Designing a nanobody against a Calditrichota rhodanese domain

The target is a rhodanese domain-containing protein from Calditrichota: MQTRDVLTEKRLWELEEMVAEISPEELKRKMDEGEIFHLVEVSNQNDYNSGHLPGALFIPMSKLIDEANKRFQKFEQIVIYTVESNSSAGLFAVRKLQRDGFSNVMWLKEGKAGWKNAGYPLESEKIETETSDS

The starting nanobody, numbered sequentially: QVQLQESGGGLVQAGGSLRLSCTYSGQTSSIYAMGWFRQAPGKERETVATISKRGSSTQYADAVKGRFTISRDNAKDTVYLEMNSLKPEDTAVYYCASTTGFHVTREDWNWGQGTQVTVSS

Predicted structure:
Amino acid sequence: MQTRDVLTEKRLWELEEMVAEISPEELKRKMDEGEIFHLVEVSNQNDYNSGHLPGALFIPMSKLIDEANKRFQKFEQIVIYTVESNSSAGLFAVRKLQRDGFSNVMWLKEGKAGWKNAGYPLESEKIETETSDS
Amino acid sequence: QVQLQESGGGLVQAGGSLRLSCTYSGQTSSIYAMGWFRQAPGKERETVATISKRGSSTQYADAVKGRFTISRDNAKDTVYLEMNSLKPEDTAVYYCASTTGFHVTREDWNWGQGTQVTVSS
């Protein structure tokens, strides 16, 4: 990796300082405590349907701001995750929300992959049995 | 279902205080979290404060931080909203609410009937 000049490194630091991160363990603790937050997978429908974190909402990047403004208030806790660990799409999603005034946005930087690696289960479309029994 | 009954609303001068109470009953083991919401005329219902199932974690709207305190007494199946330093902008119908999951929209909450709070200038 080319370590860029000092200004480039400073900009990377500034981005990391402005984004709150949350670990899979802390996210699990929030669920167990009964905390209120919005858990959002930024991905595509196929990724979401094949497995997502328990209680996660699916919002594609292209609709993130519109759906967030329709569904969430600016002060509410929002946890953003993507499929892969440390995805630039995840950081971008958090920054878009912050720019739009959402003041309590956290990034599960390890993503869906990190959640699985921590040993926590996923939820899937077929588990809800929503297709035939409705 | 969970039934919710609010009380404690009323008319108060700016700078004054009120305490709202909400008793809940029914299938209370299904409750994930509780909250207080409010709706002013012509505005959408907005979150005021939420409290976790075990009571150790709370969240407040920016407009009420430092002035309002949410609490719960699980032995009495009651949630409270202590409102201090009230402003005319706090005038609204206040709703107690419960949810069975952490991801919540207005559609996901189970609502009480509401209690009017009016703050005169």
């Amino acid at each position: 990796m080319q370590t860029r000049d000092v200004l480039t490194e400073k900009r990377l630091w500034e981005l990391e300082e402005m984004v709150a991160e949350i670990s899979p363990e802390e996210l699990k603790r929030k669920m167990d405590e009964g905390e209120i937050f919005h858990l959002v997978e930024v991905s595509n429908q196929n990724d979401y349907n094949s497995g997502h974190l328990p209680g996660a909402l699916f919002i594609p990047m292209s609709k993130l701001i519109d759906e967030a403004n329709k569904r969430f208030q600016k002060f509410e806790q929002i946890v953003i995750y993507t499929v892969e660990s440390n995805s630039s799409a995840g950081l971008f999603a958090v920054r878009k929300l912050q720019r739009d005034g959402f003041s309590n946005v956290m990034w599960l930087k390890e993503g869906k992959a990190g959640w699985k690696n921590a040993g926590y289960p996923l939820e899937s479309e077929k588990i809800e049995t929503e297709t035939s029994d409705s | 279902q969970v039934q919710l009954q609010e009380s404690g609303g009323g008319l108060v001068q700016a700078g004054g205080s009120l305490r709202l109470s909400c008793t809940y009953s029914g299938q209370t083991s299904s409750i994930y979290a509780m909250g207080w919401f409010r709706q002013a005329p012509g505005k959408e219902r907005e979150t005021v404060a939420t409290i976790s199932k075990r009571g150790s974690s709370t969240q407040y709207a920016d407009a009420v931080k430092g002035r309002f305190t949410i609490s719960r007494d699980n032995a009495k199946d009651t949630v409270y909203l202590e409102m201090n330093s009230l402003k005319p902008e706090d005038t609204a119908v206040y709703y107690c609410a419960s949810t069975t999951g952490f991801h919540v929209t207005r559609e996901d909450w189970n609502w009480g009937q509401g209690t009017q709070v009016t703050v005169s200038s």

All structures here are computed, and every statement about binding is a prediction from a modeled interface, not a measurement.

1. What does Y32W/S52E/G55K/Q59L do to the starting nanobody? Binder Y32 hydrogen-bonds to the target backbone at M31 and E35, and Q59 does so at I36 and Q77. Binder S52 hydrogen-bonds to target E33, which binder G55 grazes. Prediction: The variant is expected to reduce affinity, and no reliable pose emerges. Lost hydrogen bonds or a glutamate beside E33 may be responsible. The starting design remains the incumbent.

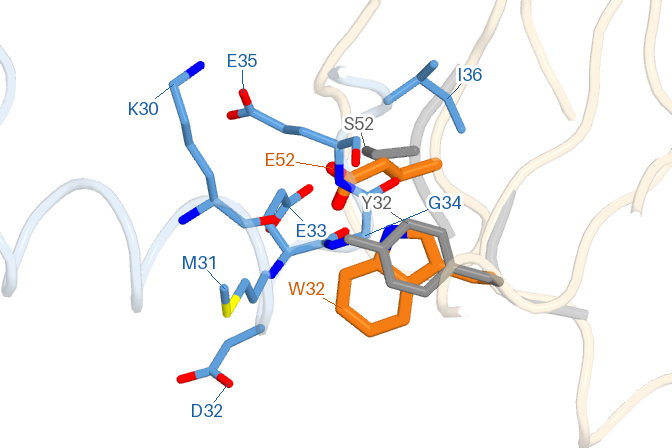
Y32W and S52E overlaid on the earlier pose near target M31, E33 and E35, with old side chains gray, new ones orange and target residues blue. Here and below, any dashes link polar atoms that lie close in one sampled model; the description keeps to bonds found in a majority of the models.

2. How does A33Q/G55Y/Q59T fare? Binder A33 rests on target I36, binder G55 brushes E33, and Q59 bonds to the target backbone. Prediction: Affinity is expected to fall, with the pose uncertain. Threonine may be too short to make glutamine's bonds.

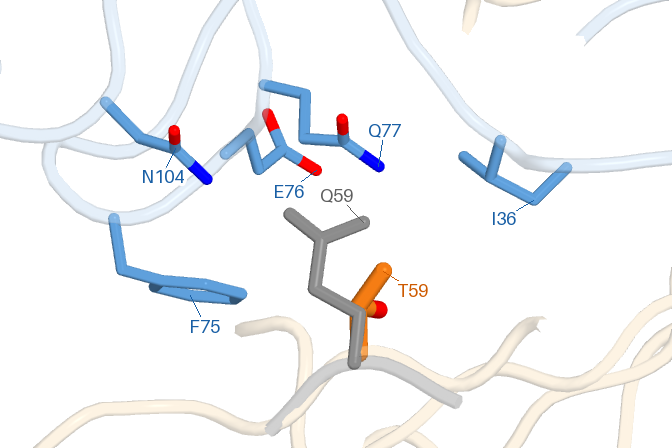
Q59T overlaid on the earlier pose near target I36 and Q77.

3. What about G55S/S57G/T99S? Binder S57 hydrogen-bonds to target E35, while binder G55 and T99 skim E33 and I36, respectively. Prediction: These replacements are expected to reduce affinity. The model finds no dependable pose, perhaps because moving a glycine alters the shape of CDR2.

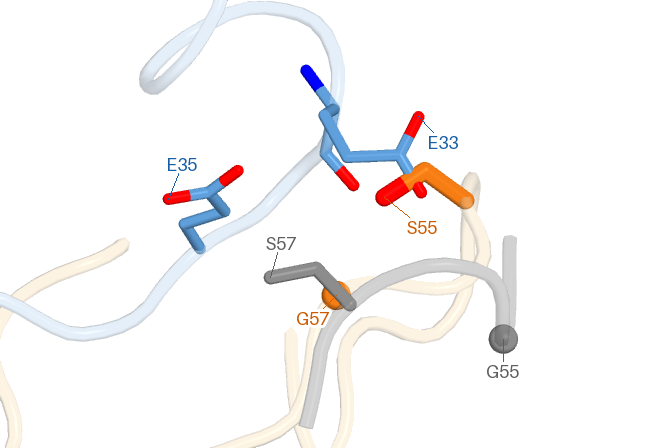
S57G and G55S overlaid on the earlier pose beside target E33 and E35.

4. What follows from Y32P/K53R/R54H/F102Y? Binder Y32 bonds to the target backbone, K53 grazes E33 and G34, and R54 leans on E33. Binder F102 covers target M31, F37, L39, P54 and G55. Prediction: The variant is expected to enhance affinity and becomes the incumbent. The backbones of R53 and H54 now hydrogen-bond to target E33. That may outweigh P32 losing steady contact and Y102 covering only M31 and P54, though no single replacement can take the credit.

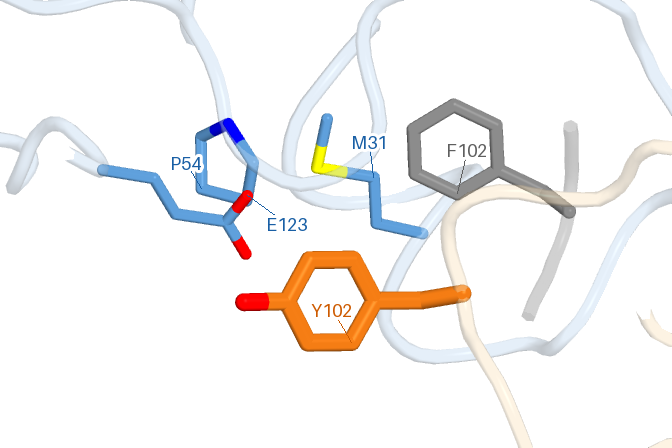
F102Y near target M31 and P54, with the old binder overlaid on the new pose.

5. Where does S52R/R53G/G55K/T99K lead? Binder S52 and R53 hydrogen-bond to target E33, while binder G55 and T99 lie at the fringes of E33 and I36. Prediction: A large drop in affinity is expected, with no trustworthy pose. Positive charge might suit these acidic surroundings, but the long side chains may not fit.

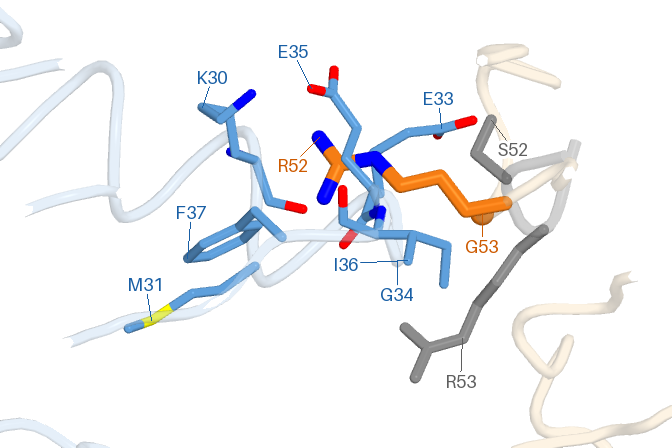
S52R and R53G overlaid on the earlier pose near target E33, G34 and E35.

6. What is the effect of S52A/Q59P/Y102S? Binder S52 hydrogen-bonds to target E33, Q59 bonds to the backbone of I36 and Q77, and Y102 lies against M31 and P54. Prediction: Together they are expected to reduce affinity. A52 and P59 cannot make the old side-chain bonds, S102 scarcely reaches the target, and H54 lets go of E33. A new salt bridge from binder E107 to target R71 apparently cannot compensate.

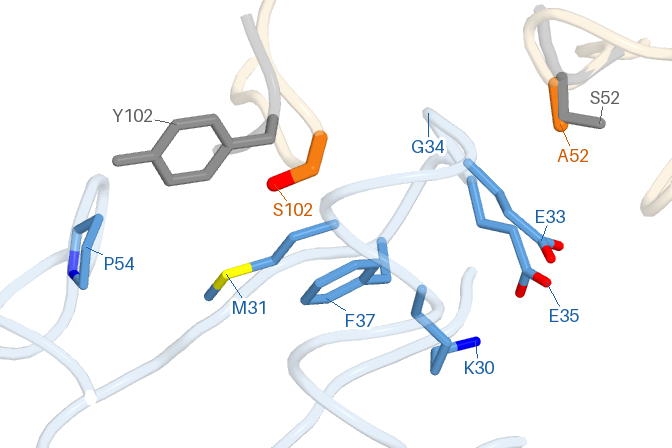
Y102S and S52A near target M31, E33, E35 and P54.

7. How does R53I/S57D/G101Y/H103T compare? Binder R53 holds target E33 and G34, S57 touches E35, H103 touches target G55, and G101 has no steady partner. Prediction: Much lower affinity is expected. Without a reliable pose, the cause stays unclear.

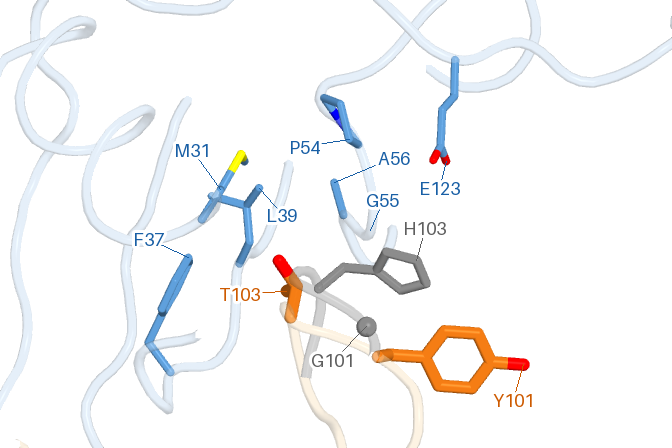
H103T and G101Y near target M31, P54 and G55.

8. What happens with R53S/S56D/T99A/Y102Q? Binder R53 and S56 hydrogen-bond to target E33, T99 brushes I36, and Y102 meets M31 and P54. Prediction: The variant is expected to reduce affinity sharply and has no settled pose. Aspartate may repel E33, and glutamine gives up an aromatic packing surface.

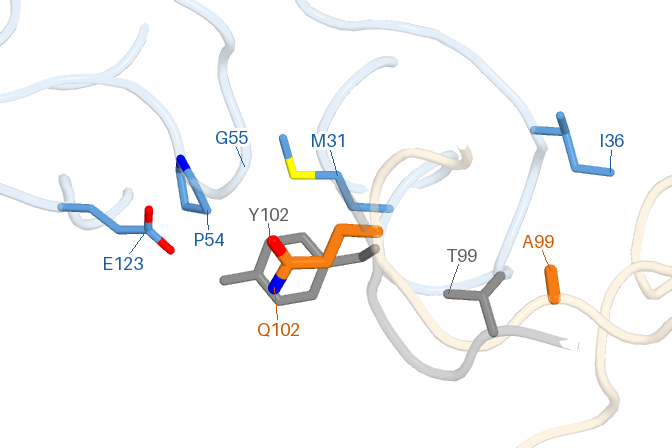
Y102Q and T99A near target M31, I36 and P54.

9. What does G55L/T99F/H103Y bring? Binder G55 and T99 make glancing contact with target E33 and I36, and H103 sits against target G55. Prediction: Affinity is expected to decline steeply. No convincing pose forms, possibly because the larger side chains crowd the binding loops.

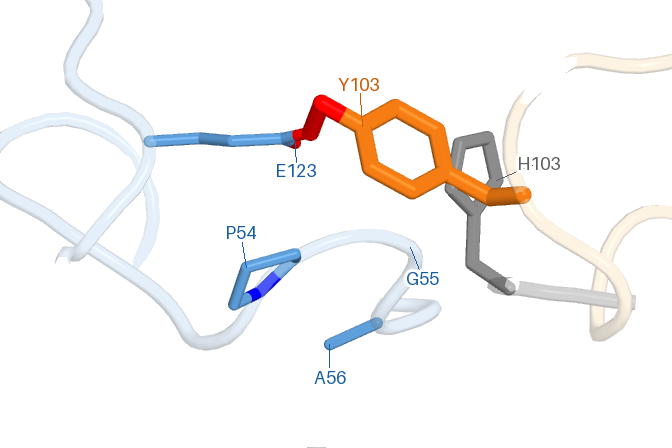
H103Y near target P54 and G55.

10. And R53I/Y102K? Binder R53 shares a backbone hydrogen bond with target E33 and rests against G34, while Y102 contacts M31 and P54. Prediction: The pair is expected to reduce affinity. I53 still touches E33, but positions 52, 53 and 54 lose their hydrogen bonds to it, and K102 finds no steady partner. Both loops seem to loosen their hold.

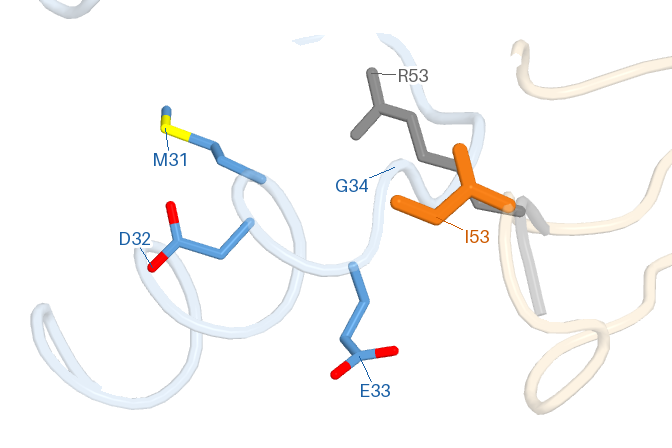
R53I beside target E33 and G34.

11. What comes of H103N/V104F? Binder H103 touches target G55, while V104 rests on I36 and bonds to H38 through its backbone. Prediction: This variant is expected to enhance affinity greatly and takes over as the incumbent. N103 hydrogen-bonds to the backbone of target G55, and F104 spreads across I36, F37, H38 and E76. Binder Y102 gains a backbone bond with F37, and H54 a side-chain bond with E33, suggesting that the whole interface seats more snugly.

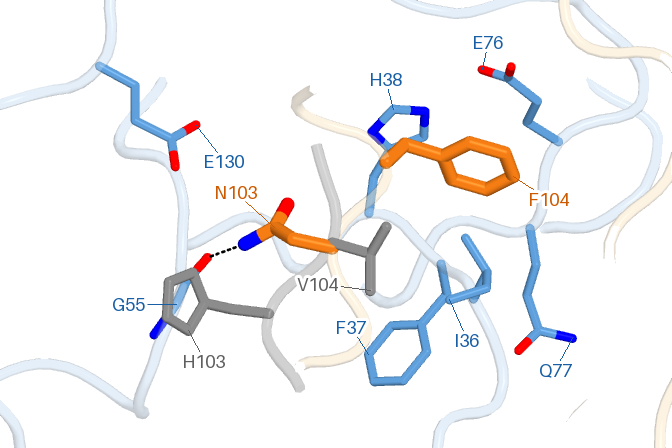
V104F and H103N near target I36, F37, H38, G55 and E76.

12. How does the incumbent respond to S52K/S56R/G101R? Binder S52 and S56 both hydrogen-bond to target E33, and G101 skims G34 and I36. Prediction: Far weaker binding is expected, and the pose is unresolved. Small hydroxyl side chains probably fit around E33 better than long basic ones.

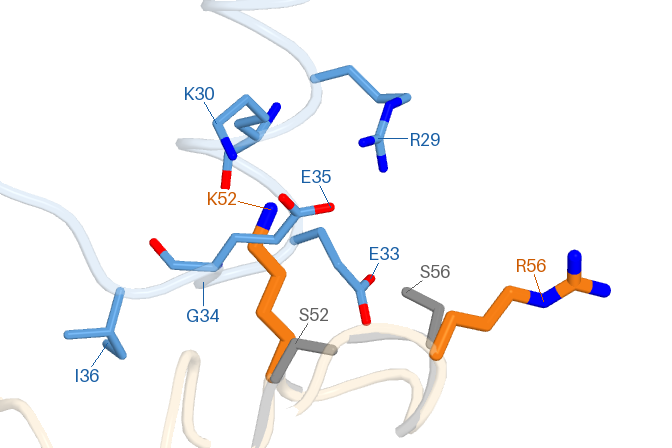
S52K and S56R overlaid on the earlier pose near target E33 and E35.

13. What of S57M/Y102R/R106S? Binder S57 touches target E35, and R106 has no steady contact. Binder Y102 now covers target M31, F37, L39, P54 and G55, with hydrogen bonds to the backbone of F37 and P54. Prediction: The replacements are expected to reduce affinity substantially. M57 still touches E35, and S106 stays free. R102 keeps both bonds but packs only against M31 and F37, so the ring's coverage probably matters. Binder T47 also loses bonds to Q73 and E76.

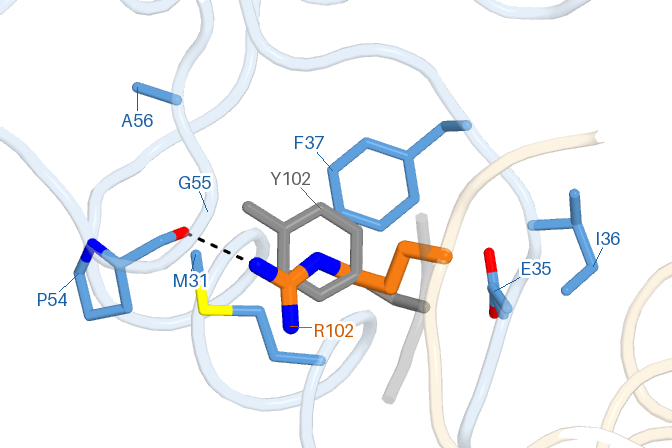
Y102R near target M31, F37, P54 and G55.

14. What would G55F/Q59L do? Binder G55 grazes target E33, and Q59 hydrogen-bonds to the backbone of I36 and Q77. Prediction: A large loss of affinity is expected, with no credible pose. Leucine cannot supply those bonds, and the loop may need glycine's flexibility.

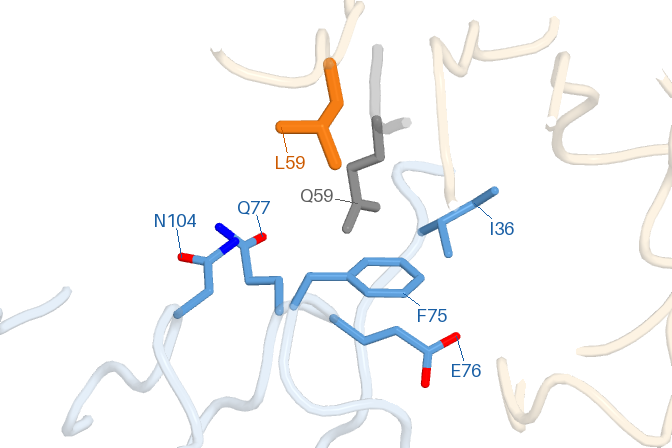
Q59L near target I36 and Q77.

15. How does R53L/F104Y turn out? Binder R53 hydrogen-bonds to the backbone of target D32 and E33, while F104 lies across I36, F37, H38 and E76. Prediction: The variant is expected to reduce affinity markedly. The pose shifts, with Y104 leaving I36 and bonding to the backbone of M31. L53 keeps the E33 bond but loses D32, and S52 releases E33. Either replacement could drive the shift.

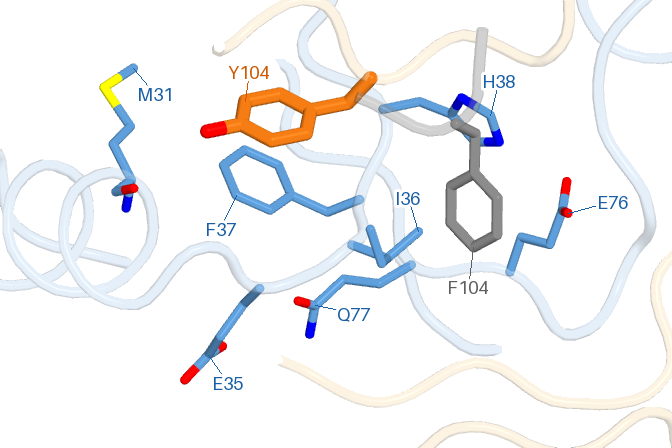
F104Y near target M31, I36, F37 and H38.

16. What results from R53T/S57R/Y102W? Binder R53 bonds to target D32 and E33, S57 touches E35, and Y102 covers the patch around F37 and P54. Prediction: Lower affinity is expected. W102 covers the same patch but lacks the bond to P54. R57 forms a salt bridge with E35 yet approaches the like-charged target R29. T53 bonds only to E33, which S52 releases, so the losses plausibly outweigh the bridge.

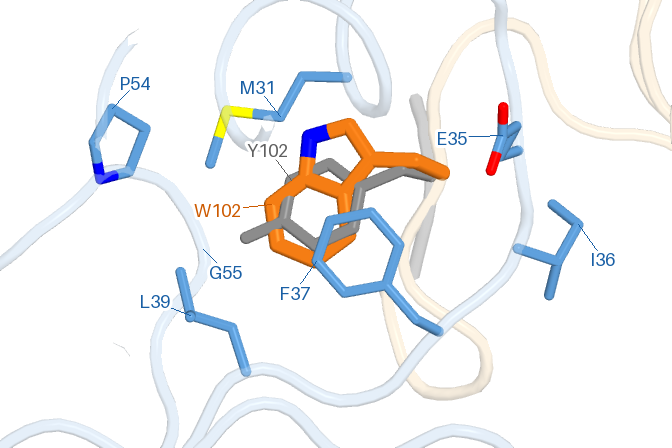
Y102W near target M31, F37, L39, P54 and G55.

17. What changes with S56T/S57D/W109S? Binder S56 hydrogen-bonds to target E33, S57 touches E35, and W109 rests on I36. Prediction: The variant is expected to enhance affinity and is the new incumbent. T56 keeps the E33 bond, but D57 sits near the like-charged E35 and S109 has no steady contact. N103 loses its bond to target G55, and F104 leaves F37 and H38. These contacts do not explain the gain.

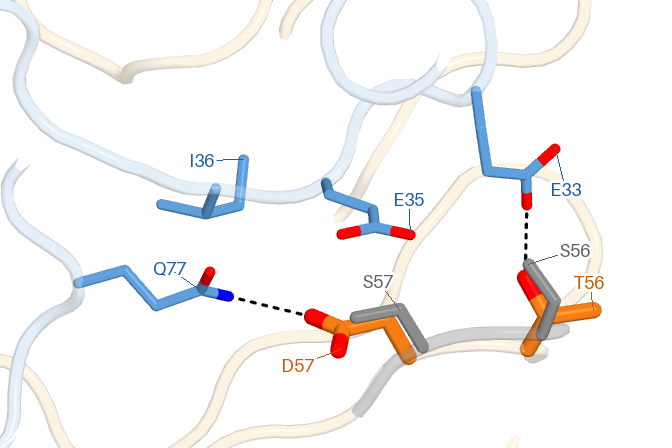
S57D and S56T beside target E33 and E35.

18. How does F104I/T105V/R106H fare? Binder F104 rests on target I36, and T105 has no steady partner. Binder R106 now touches target G55 and forms a salt bridge with E123. Prediction: The variant is expected to reduce affinity considerably. I104 keeps I36 and V105 stays free, but H106 only brushes R71. Losing the salt bridge, along with the S52 and R53 bonds to E33, probably outweighs regaining N103's bond to target G55.

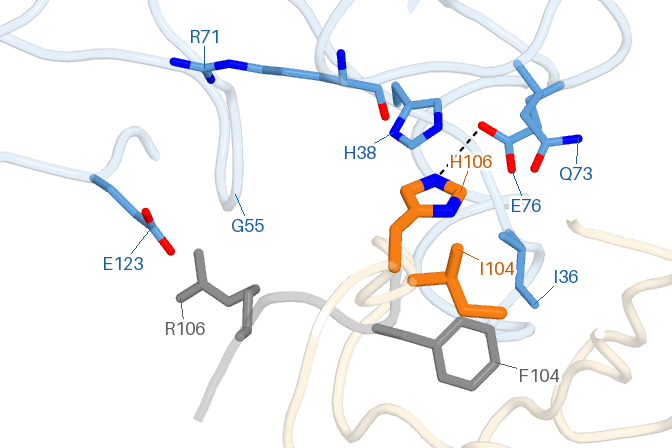
F104I and R106H near target I36, R71 and E123.

The best design is variant 17, which carries Y32P/K53R/R54H/S56T/S57D/F102Y/H103N/V104F/W109S. It has a confidently modeled interface and is expected to bind far better than the start.

Its sequence is: QVQLQESGGGLVQAGGSLRLSCTYSGQTSSIPAMGWFRQAPGKERETVATISRHGTDTQYADAVKGRFTISRDNAKDTVYLEMNSLKPEDTAVYYCASTTGYNFTREDSNWGQGTQVTVSS

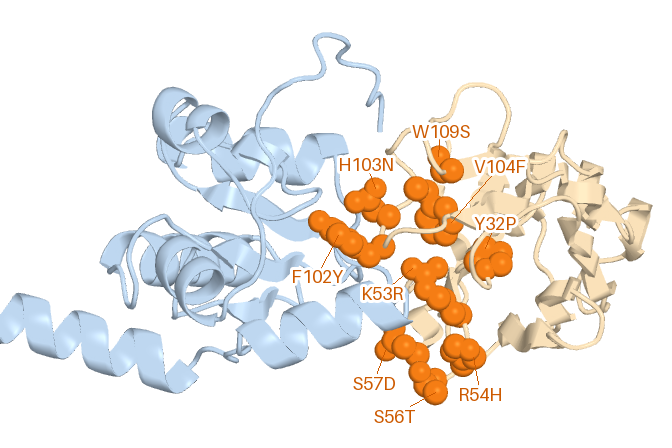
The final complex, with the target pale blue, the binder pale orange and side chains that differ from the start as orange spheres.

What does this target want from a binder? The predictions favor a ring of hydrogen bonds around target E33, supplied by binder S52, R53, H54 and a serine or threonine at 56. They favor tyrosine at 102, covering target M31, F37, L39, P54 and G55 while bonding to the backbone there. Binder F104 and T50 pack against target I36, and Q59 bonds to its backbone. At the edges, binder R106 pairs with target E123, and framework residues T47 and A61 meet F75.

The predictions disfavor long or charged side chains at binder 52 and 56, nonaromatic ones at 102, and replacing R53, G55, Q59 or T99. Every replacement was tested alongside others, so these preferences are inferences. Charge alone is a poor guide, since the best design places D57 beside target E35.